# Side-chain swaps in a nanobody directed at Spo0A

The target was a bacterial protein containing the C-terminal domain of the sporulation initiation factor Spo0A.

Target sequence: MRKIREQIYQDLRKLGLADSYYGEKFLYLALEIIQEEPTRLCCISKQIYPEIAKQYDTNIVCVERNLRTFISKLWETGHYEYFEKLAGKTLNKKPSNGEFLDIMSMYLENVDE

Starting nanobody, numbered sequentially along the chain: EVQLVESGGGVVQPGGSLRLSCAASGSISSIDQLAWYRQAPGKQRELVALITSDGKSGSADSVKGRFTISRVNAKDTVYLQMNSLRPEDTALYYCYMRDKEGGITYDYWGQGTLVTVSS

Folding the sequences together gives this model.
């Protein structure tokens, strides 16, 4: 079974975004938390961001901002190809942090063989 | 292929209650993730509540304390108990199921049931 980090990292390398943003590391940890406890998707600011903030010795505002910035960069770089791959449909708007985490968690279950 | 049929939507006054049901055409006992999503006019679809096979559940902050998701495996049915309804809860409510079979993940969506909260 591949680690979440390995599965996403290859996609990010193809987009030229791997190892470029703090938000990348926060994304990996968020998805690991969701994989262990999917109900946390229901309230990411209370159920996910604090754990990330604790592990990276930062605060929830910083976690939110870095994730949002990274997702924005992903949207600008690969919005039709990558996000359609993740969601299985065309997205008309850039997803919020919570929407993106939901989409990505669904995608990761589909590629875990 | 599993089919999901929602029911229980309707028109209700603010402060009222509704119970949404989602009947699955197959067994839900092994299904890990069952959820309710909603989509209001002009908005994106949002996760409202999620329940896993071990019975652990959660609900979005916007409905916390008011909405409760539950599952009755013997009936192959998922429920959403909606209390203290507000006009902003008006939306089309979708049942969602994730089934993993033979290493392949299948996502199933219902057609939706409309909830209107208005005086």
């Amino acid at each position: 079974m591949r680690k979440i980090r390995e599965q996403i990292y290859q996609d990010l390398r193809k987009l030229g975004l791997a190892d470029s943003y703090y938000g990348e590391k926060f994304l990996y940890l968020a998805l690991e938390i969701i994989q262990e406890e999917p109900t946390r998707l229901c309230c990411i600011s209370k159920q996910i961001y604090p754990e990330i903030a604790k592990q990276y010795d930062t605060n929830i505002v910083c976690v939110e901002r870095n994730l949002r910035t990274f997702i924005s960069k992903l949207w600008e770089t690969g919005h039709y190809e990558y996000f359609e791959k993740l969601a299985g449909k065309t997205l008309n708007k850039k997803p919020s942090n919570g929407e993106f985490l939901d989409i990505m968690s669904m995608y990761l279950e589909n590629v875990d063989e | 292929e599993v089919q999901l049929v929602e029911s229980g939507g309707g028109v209700v006054q603010p402060g009222g209650s509704l119970r949404l049901s989602c009947a699955a055409s197959g067994s839900i006992s092994s299904i890990d993730q069952l959820a309710w999503y909603r989509q209001a006019p002009g908005k994106q679809r949002e996760l409202v509540a999620l329940i896993t096979s071990d019975g652990k559940s959660g609900s979005a902050d916007s409905v916390k304390g008011r909405f409760t998701i539950s599952r009755v495996n013997a009936k192959d049915t998922v429920y959403l108990q909606m209390n203290s309804l507000r006009p902003e809860d008006t939306a089309l409510y979708y049942c969602y199921m994730r089934d993993k079979e033979g290493g392949i993940t299948y996502d199933y969506w219902g057609q939706g049931t409309l909830v209107t909260v208005s005086s």

All structures and binding outcomes described here were computed, not measured.

(1) I104T, in CDR3, was predicted to be tolerated. Ile104 had made no lasting contact, and the smaller, polar threonine only grazed target Glu113, while framework Gln44 lost its contact with target Glu99. The starting design remained the current lead.

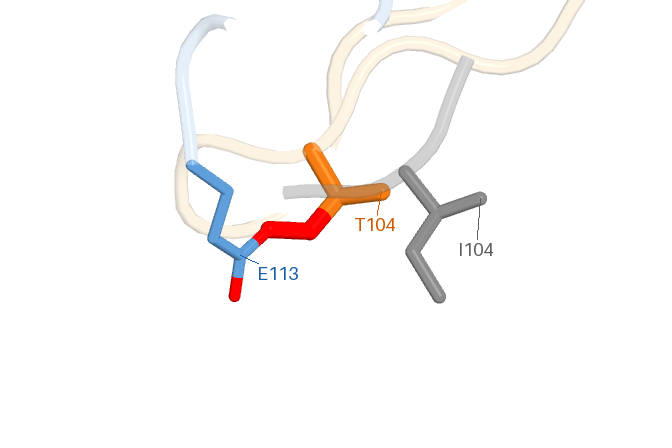
I104T near target Glu113, with the old side chain in gray, the new one in orange and target residues in blue. In every panel, a dashed line is a polar contact in that particular model; the text goes by what most predictions agree on, which may be fewer bonds.

(2) With Y96F/K100Y in CDR3, predicted affinity was lower. Tyr96 had rested against target Met106, and Lys100 had formed a salt bridge with target Glu109. The swaps removed a hydroxyl and a positive charge, but the variant could not be placed reliably, and their effects could not be separated.

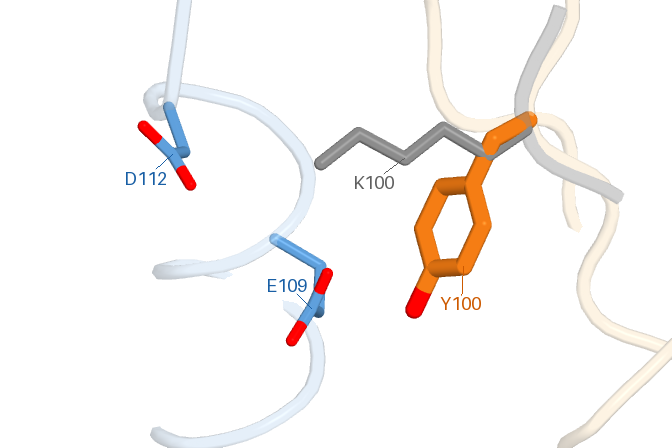
K100Y overlaid on the earlier pose, with target Glu109 and Asp112.

(3) K56V/G103A was predicted to be damaging. Lys56 in CDR2 had paired with target Glu37, a salt bridge that valine cannot form, whereas Gly103 in CDR3 had no stable partner. The binding geometry became uncertain, and either swap could have been responsible.

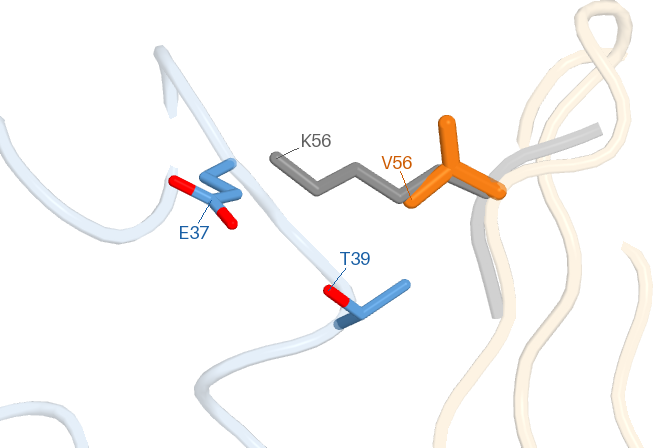
K56V overlaid on the earlier pose, with target Glu37 and Thr39.

(4) D32E/Q33V/D107N improved the modelled interface and became the current lead. In CDR1, Glu32 made no consistent contact, like the aspartate before it, and Val33 took over from glutamine against target Pro38. In CDR3, position 107 shifted its faint contact from target Asn110 to Met106. Valine plausibly suited the nonpolar proline ring, and losing a negative charge may have helped near an acidic stretch of the target, but neither swap was isolated.

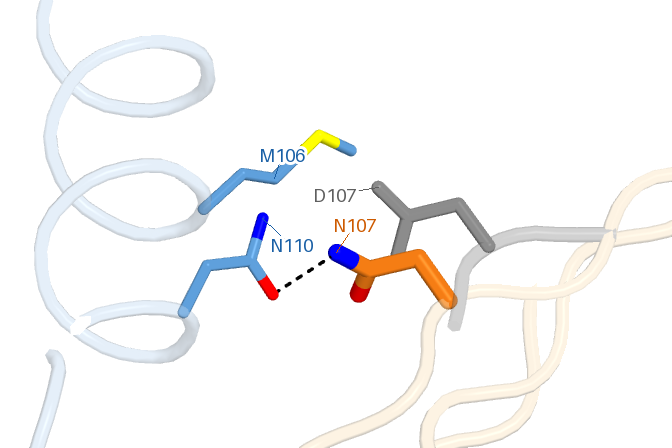
D107N with target Met106 and Asn110.

(5) G103A alone lowered predicted affinity. The alanine brushed target Asp112, where glycine had made no regular contact, which hardly explained the loss. CDR3 may have needed the backbone freedom of glycine, and this swap could also have contributed to the outcome of variant 3.

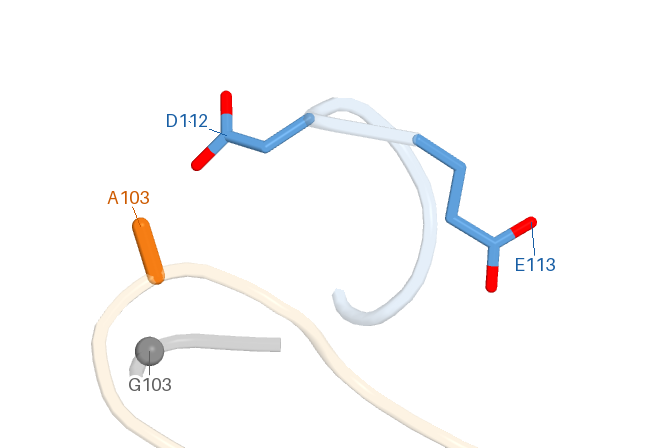
G103A with target Asp112 and Glu113.

(6) Under L50I/T52L/Y96W the modelled interface deteriorated sharply. In CDR2, Leu50 had lain against target Pro38 and Thr39, and Thr52 against Pro38, while Tyr96 had met target Met106. Two side chains grew and one changed its branching, so crowding was possible, although no dependable pose emerged to show it.

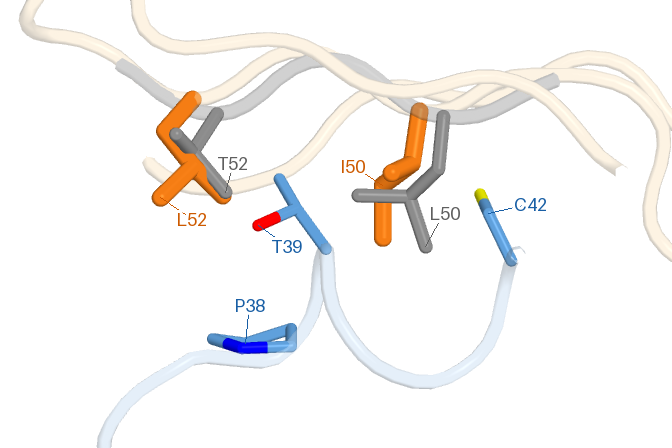
L50I/T52L with target Pro38, Thr39 and Cys42.

(7) N107Q was predicted to be severely damaging. Asn107 had only skimmed target Met106, yet lengthening it by one methylene left the complex poorly defined. So light a contact did not account for the result; the shorter amide may have fitted the local loop geometry better.

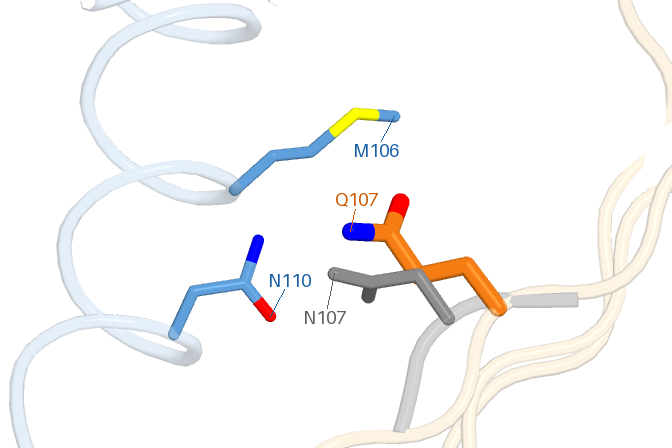
N107Q with target Met106 and Asn110.

(8) Predicted affinity was much lower for S57N/G103R, which yielded no trustworthy pose. Ser57 in CDR2 had been in marginal contact with target Thr39, and Gly103 had lacked a partner. The result was compatible with a need for glycine at 103, although the swap at 57 confounded it.

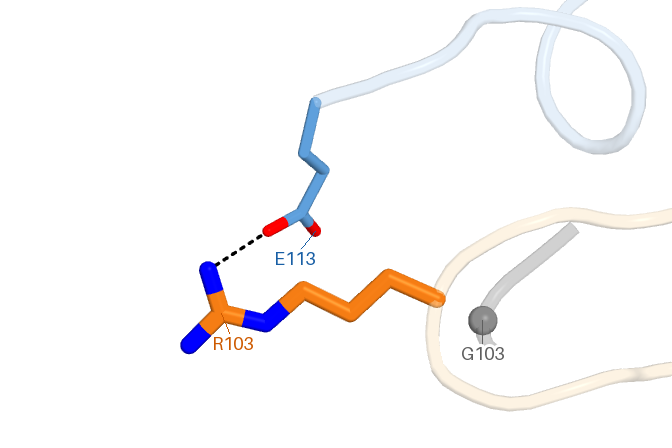
G103R with target Glu113.

(9) G58Y/S59H/R98M made the modelled interface far poorer. In the current lead, CDR2 residues Gly58 and Ser59 lightly touched target Cys42, Gly58 also reached Thr39, and Arg98 in CDR3 grazed target Pro38 and Ser105. Two rings replaced very small residues and a positive charge disappeared, but the uncertain placement left the cause open.

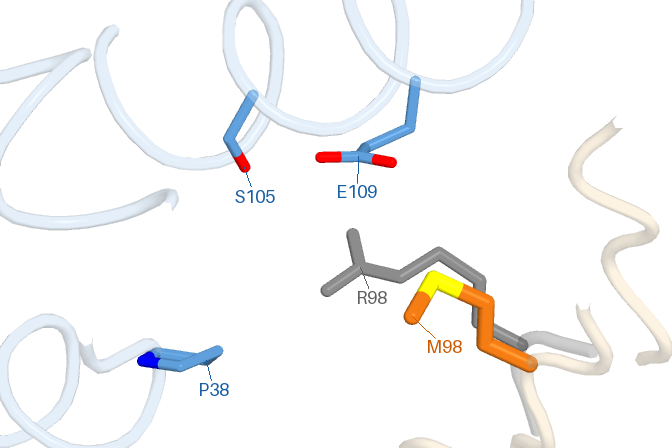
R98M overlaid on the earlier pose, with target Pro38, Ser105 and Glu109.

(10) R98D by itself was predicted to be highly damaging, and the nanobody could no longer be positioned with confidence. Although its contacts in the current lead were slight, Arg98 had lain against target Glu109 in the starting design. Aspartate probably brought an unfavorable charge to this acidic region while also giving up the reach of arginine.

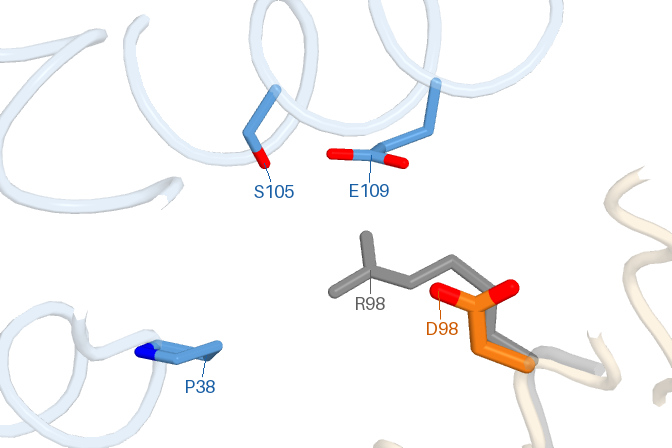
R98D overlaid on the earlier pose, with target Pro38, Ser105 and Glu109.

(11) Predicted affinity fell steeply with K56E. The swap turned the salt-bridge partner of target Glu37 into a like charge, and no reliable arrangement of the complex was found. Repulsion was a reasonable inference, consistent with the milder loss in variant 3, where position 56 became neutral.

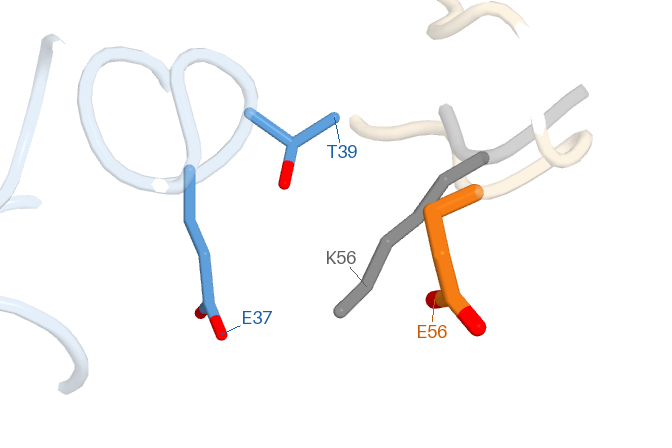
K56E with target Glu37 and Thr39.

(12) L50D/S57R/G103R was predicted to do extensive damage. It substituted a carboxylate for the leucine covering target Pro38 and Thr39, replaced the serine near Thr39 with a long cation, and again removed Gly103. Burying charge against proline would be costly, but the pose was unresolved and no single swap could be blamed.

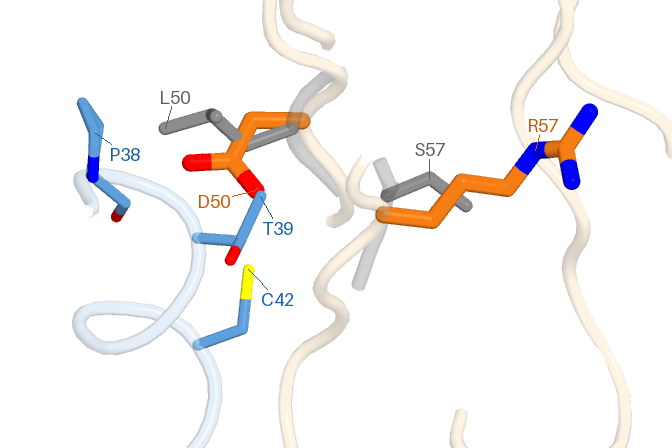
L50D/S57R overlaid on the earlier pose, with target Pro38, Thr39 and Cys42.

(13) The modelled interface deteriorated greatly with L50I/T105P, and its geometry was doubtful. Leu50 had covered target Pro38 and Thr39, and Thr105 in CDR3 had loosely approached target Glu109 and Asn110. Isoleucine preserved the hydrophobic character, whereas proline restricts the backbone and might have distorted the loop.

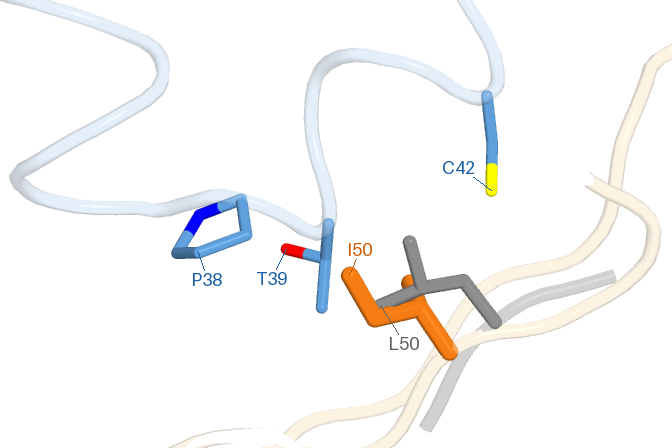
L50I with target Pro38, Thr39 and Cys42.

(14) L50I/G58N left predicted affinity essentially unchanged and was not retained. Ile50 kept the contacts with target Pro38 and Thr39 and added Cys42. Where Gly58 had only brushed Thr39 and Cys42, Asn58 settled against both and formed hydrogen bonds to the target's Thr39 backbone and Gln47. These additions brought no net gain. Isoleucine was acceptable in this setting, which cast suspicion on its companion swaps in variants 6 and 13, unless Asn58 was compensating here.

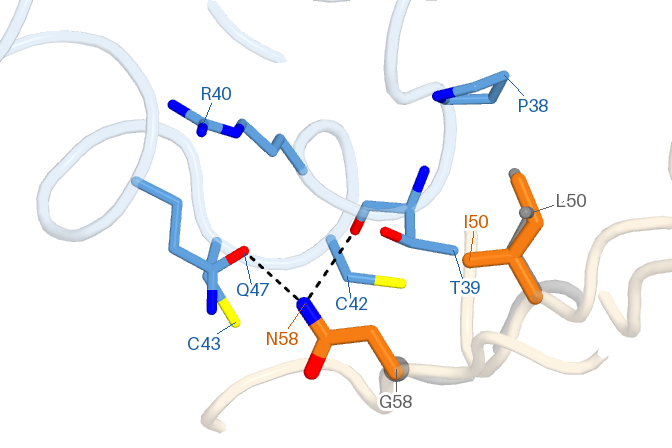
L50I/G58N with target Pro38, Thr39, Arg40, Cys42, Cys43 and Gln47.

(15) T105K was predicted to be advantageous and became the current lead. Threonine had made only glancing contact with target Glu109 and Asn110. Lysine lay along target Leu108 and Asn110, and hydrogen-bonded to Asn110 and to the backbone of target Ser105 and Leu108. Its length probably let the amino group reach carbonyls exposed at the end of the target helix, a favorable site for positive charge.

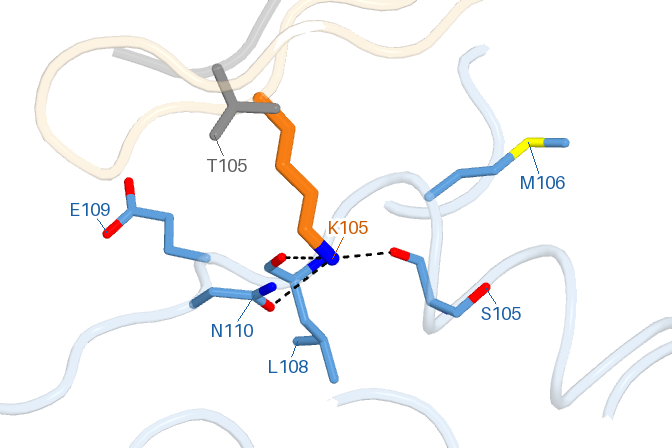
T105K with target Ser105, Met106, Leu108, Glu109 and Asn110.

(16) For L50G/K105L, predicted affinity was far lower and no credible pose remained. Glycine removed the side chain that had covered target Pro38 and Thr39, and leucine could not reproduce the hydrogen bonds of Lys105 to target Ser105, Leu108 and Asn110. Both losses may have mattered.

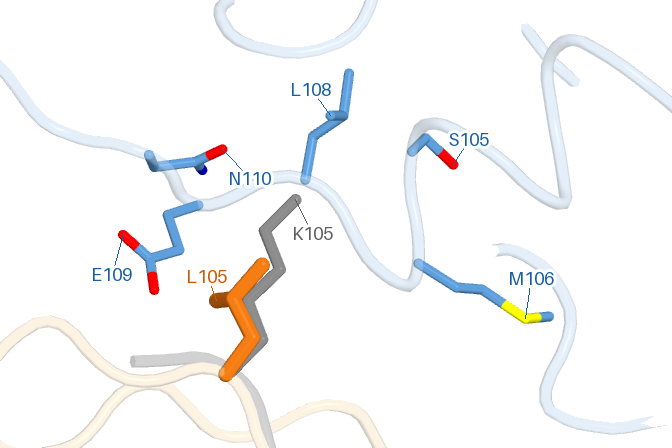
K105L overlaid on the earlier pose, with target Ser105, Met106, Leu108, Glu109 and Asn110.

(17) L34M/Y106V raised predicted affinity and was carried forward as the current lead. Neither position, in CDR1 and CDR3 respectively, made lasting contact with the target before or after. Elsewhere, binder Lys100 gained a salt bridge with target Glu113, suggesting an indirect effect on loop position that could not be assigned to either swap.

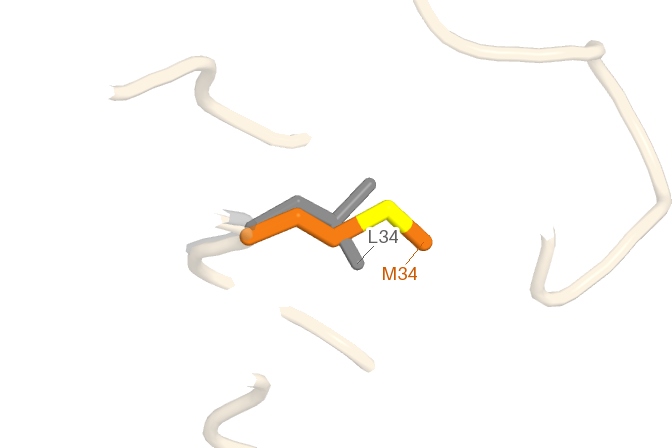
L34M, with no target residue near enough to be drawn.

(18) Y96W alone caused the modelled interface to deteriorate severely. Tryptophan still met target Met106, but binder Val33 lost target Pro38, and Lys105 lost its hydrogen bond to the backbone of target Ser105 and its packing against Leu108. The larger ring presumably displaced neighboring contacts, as it may also have done in variant 6.

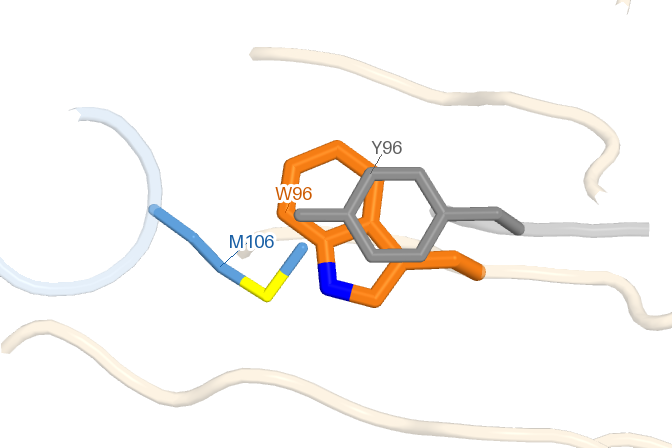
Y96W with target Met106.

(19) E32S/K100R was predicted to be strongly damaging. In the current lead, Glu32 hydrogen-bonded to target Asn110, while Lys100 lay against Asn110 and formed its salt bridge with Glu113. Neither replacement held a contact. Binder Arg98 and Lys105 turned to target Glu109, the former making a salt bridge, but both lost their bonds to the backbone of target Ser105, and framework Asp61 lost its salt bridge with target Lys46. Preserving the charge at 100 did not secure the interface, at least alongside Ser32.

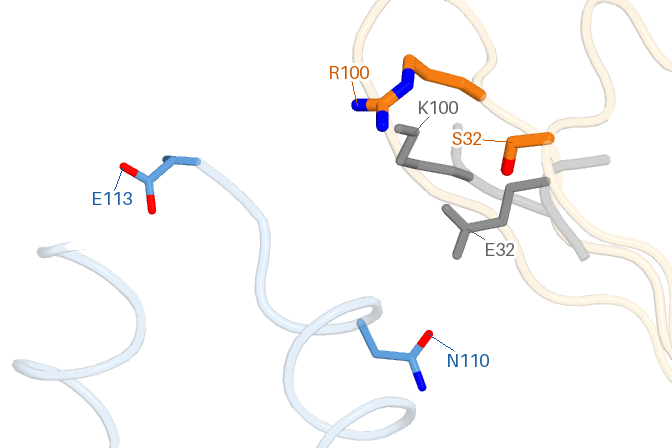
E32S/K100R with target Asn110 and Glu113.

The best design overall was variant 17, carrying D32E/Q33V/L34M/T105K/Y106V/D107N. Its predicted affinity was far higher than that of the starting nanobody, although confidence in the modelled interface was only moderate.

Final sequence: EVQLVESGGGVVQPGGSLRLSCAASGSISSIEVMAWYRQAPGKQRELVALITSDGKSGSADSVKGRFTISRVNAKDTVYLQMNSLRPEDTALYYCYMRDKEGGIKVNYWGQGTLVTVSS

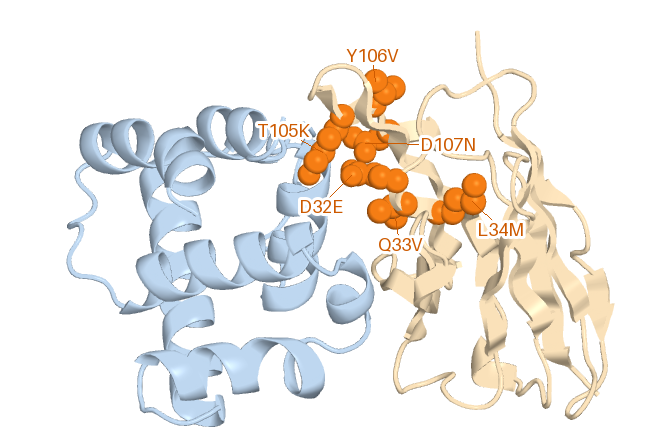
The final complex, with the target in pale blue, the binder in pale orange and side chains differing from the start as orange spheres.

The predictions favored a binder that covered two regions of the target. At target Pro38, Thr39, Leu41 and Cys42, the design used compact, mostly nonpolar side chains: Val33, Leu47, Leu50 and Thr52, with Asp61 pairing with target Lys46 nearby. On the other side, binder Tyr37, Tyr96 and Trp109 surrounded target Met106, while Tyr37 and Gln44 hydrogen-bonded to target Asp102 and Glu99, respectively.

Toward the target's acidic C-terminus, the models favored long, positively charged hydrogen-bond donors: Lys105 for the backbone of target Ser105 and Leu108, Arg98 for the Ser105 backbone, and Lys100 for Glu113. Binder Asn107 bonded to the backbone of target Met106, and Glu32 to Asn110. Of the retained swaps, only T105K was shown to help the prediction on its own.

The predictions argued against acidic residues at binder positions 56 and 98, even though Lys56 was not among the final contacts, and against tryptophan at 96, glutamine at 107 and replacing Gly103. Stripping or charging position 50 and placing proline at 105 were also disfavored, though only in combination with other swaps.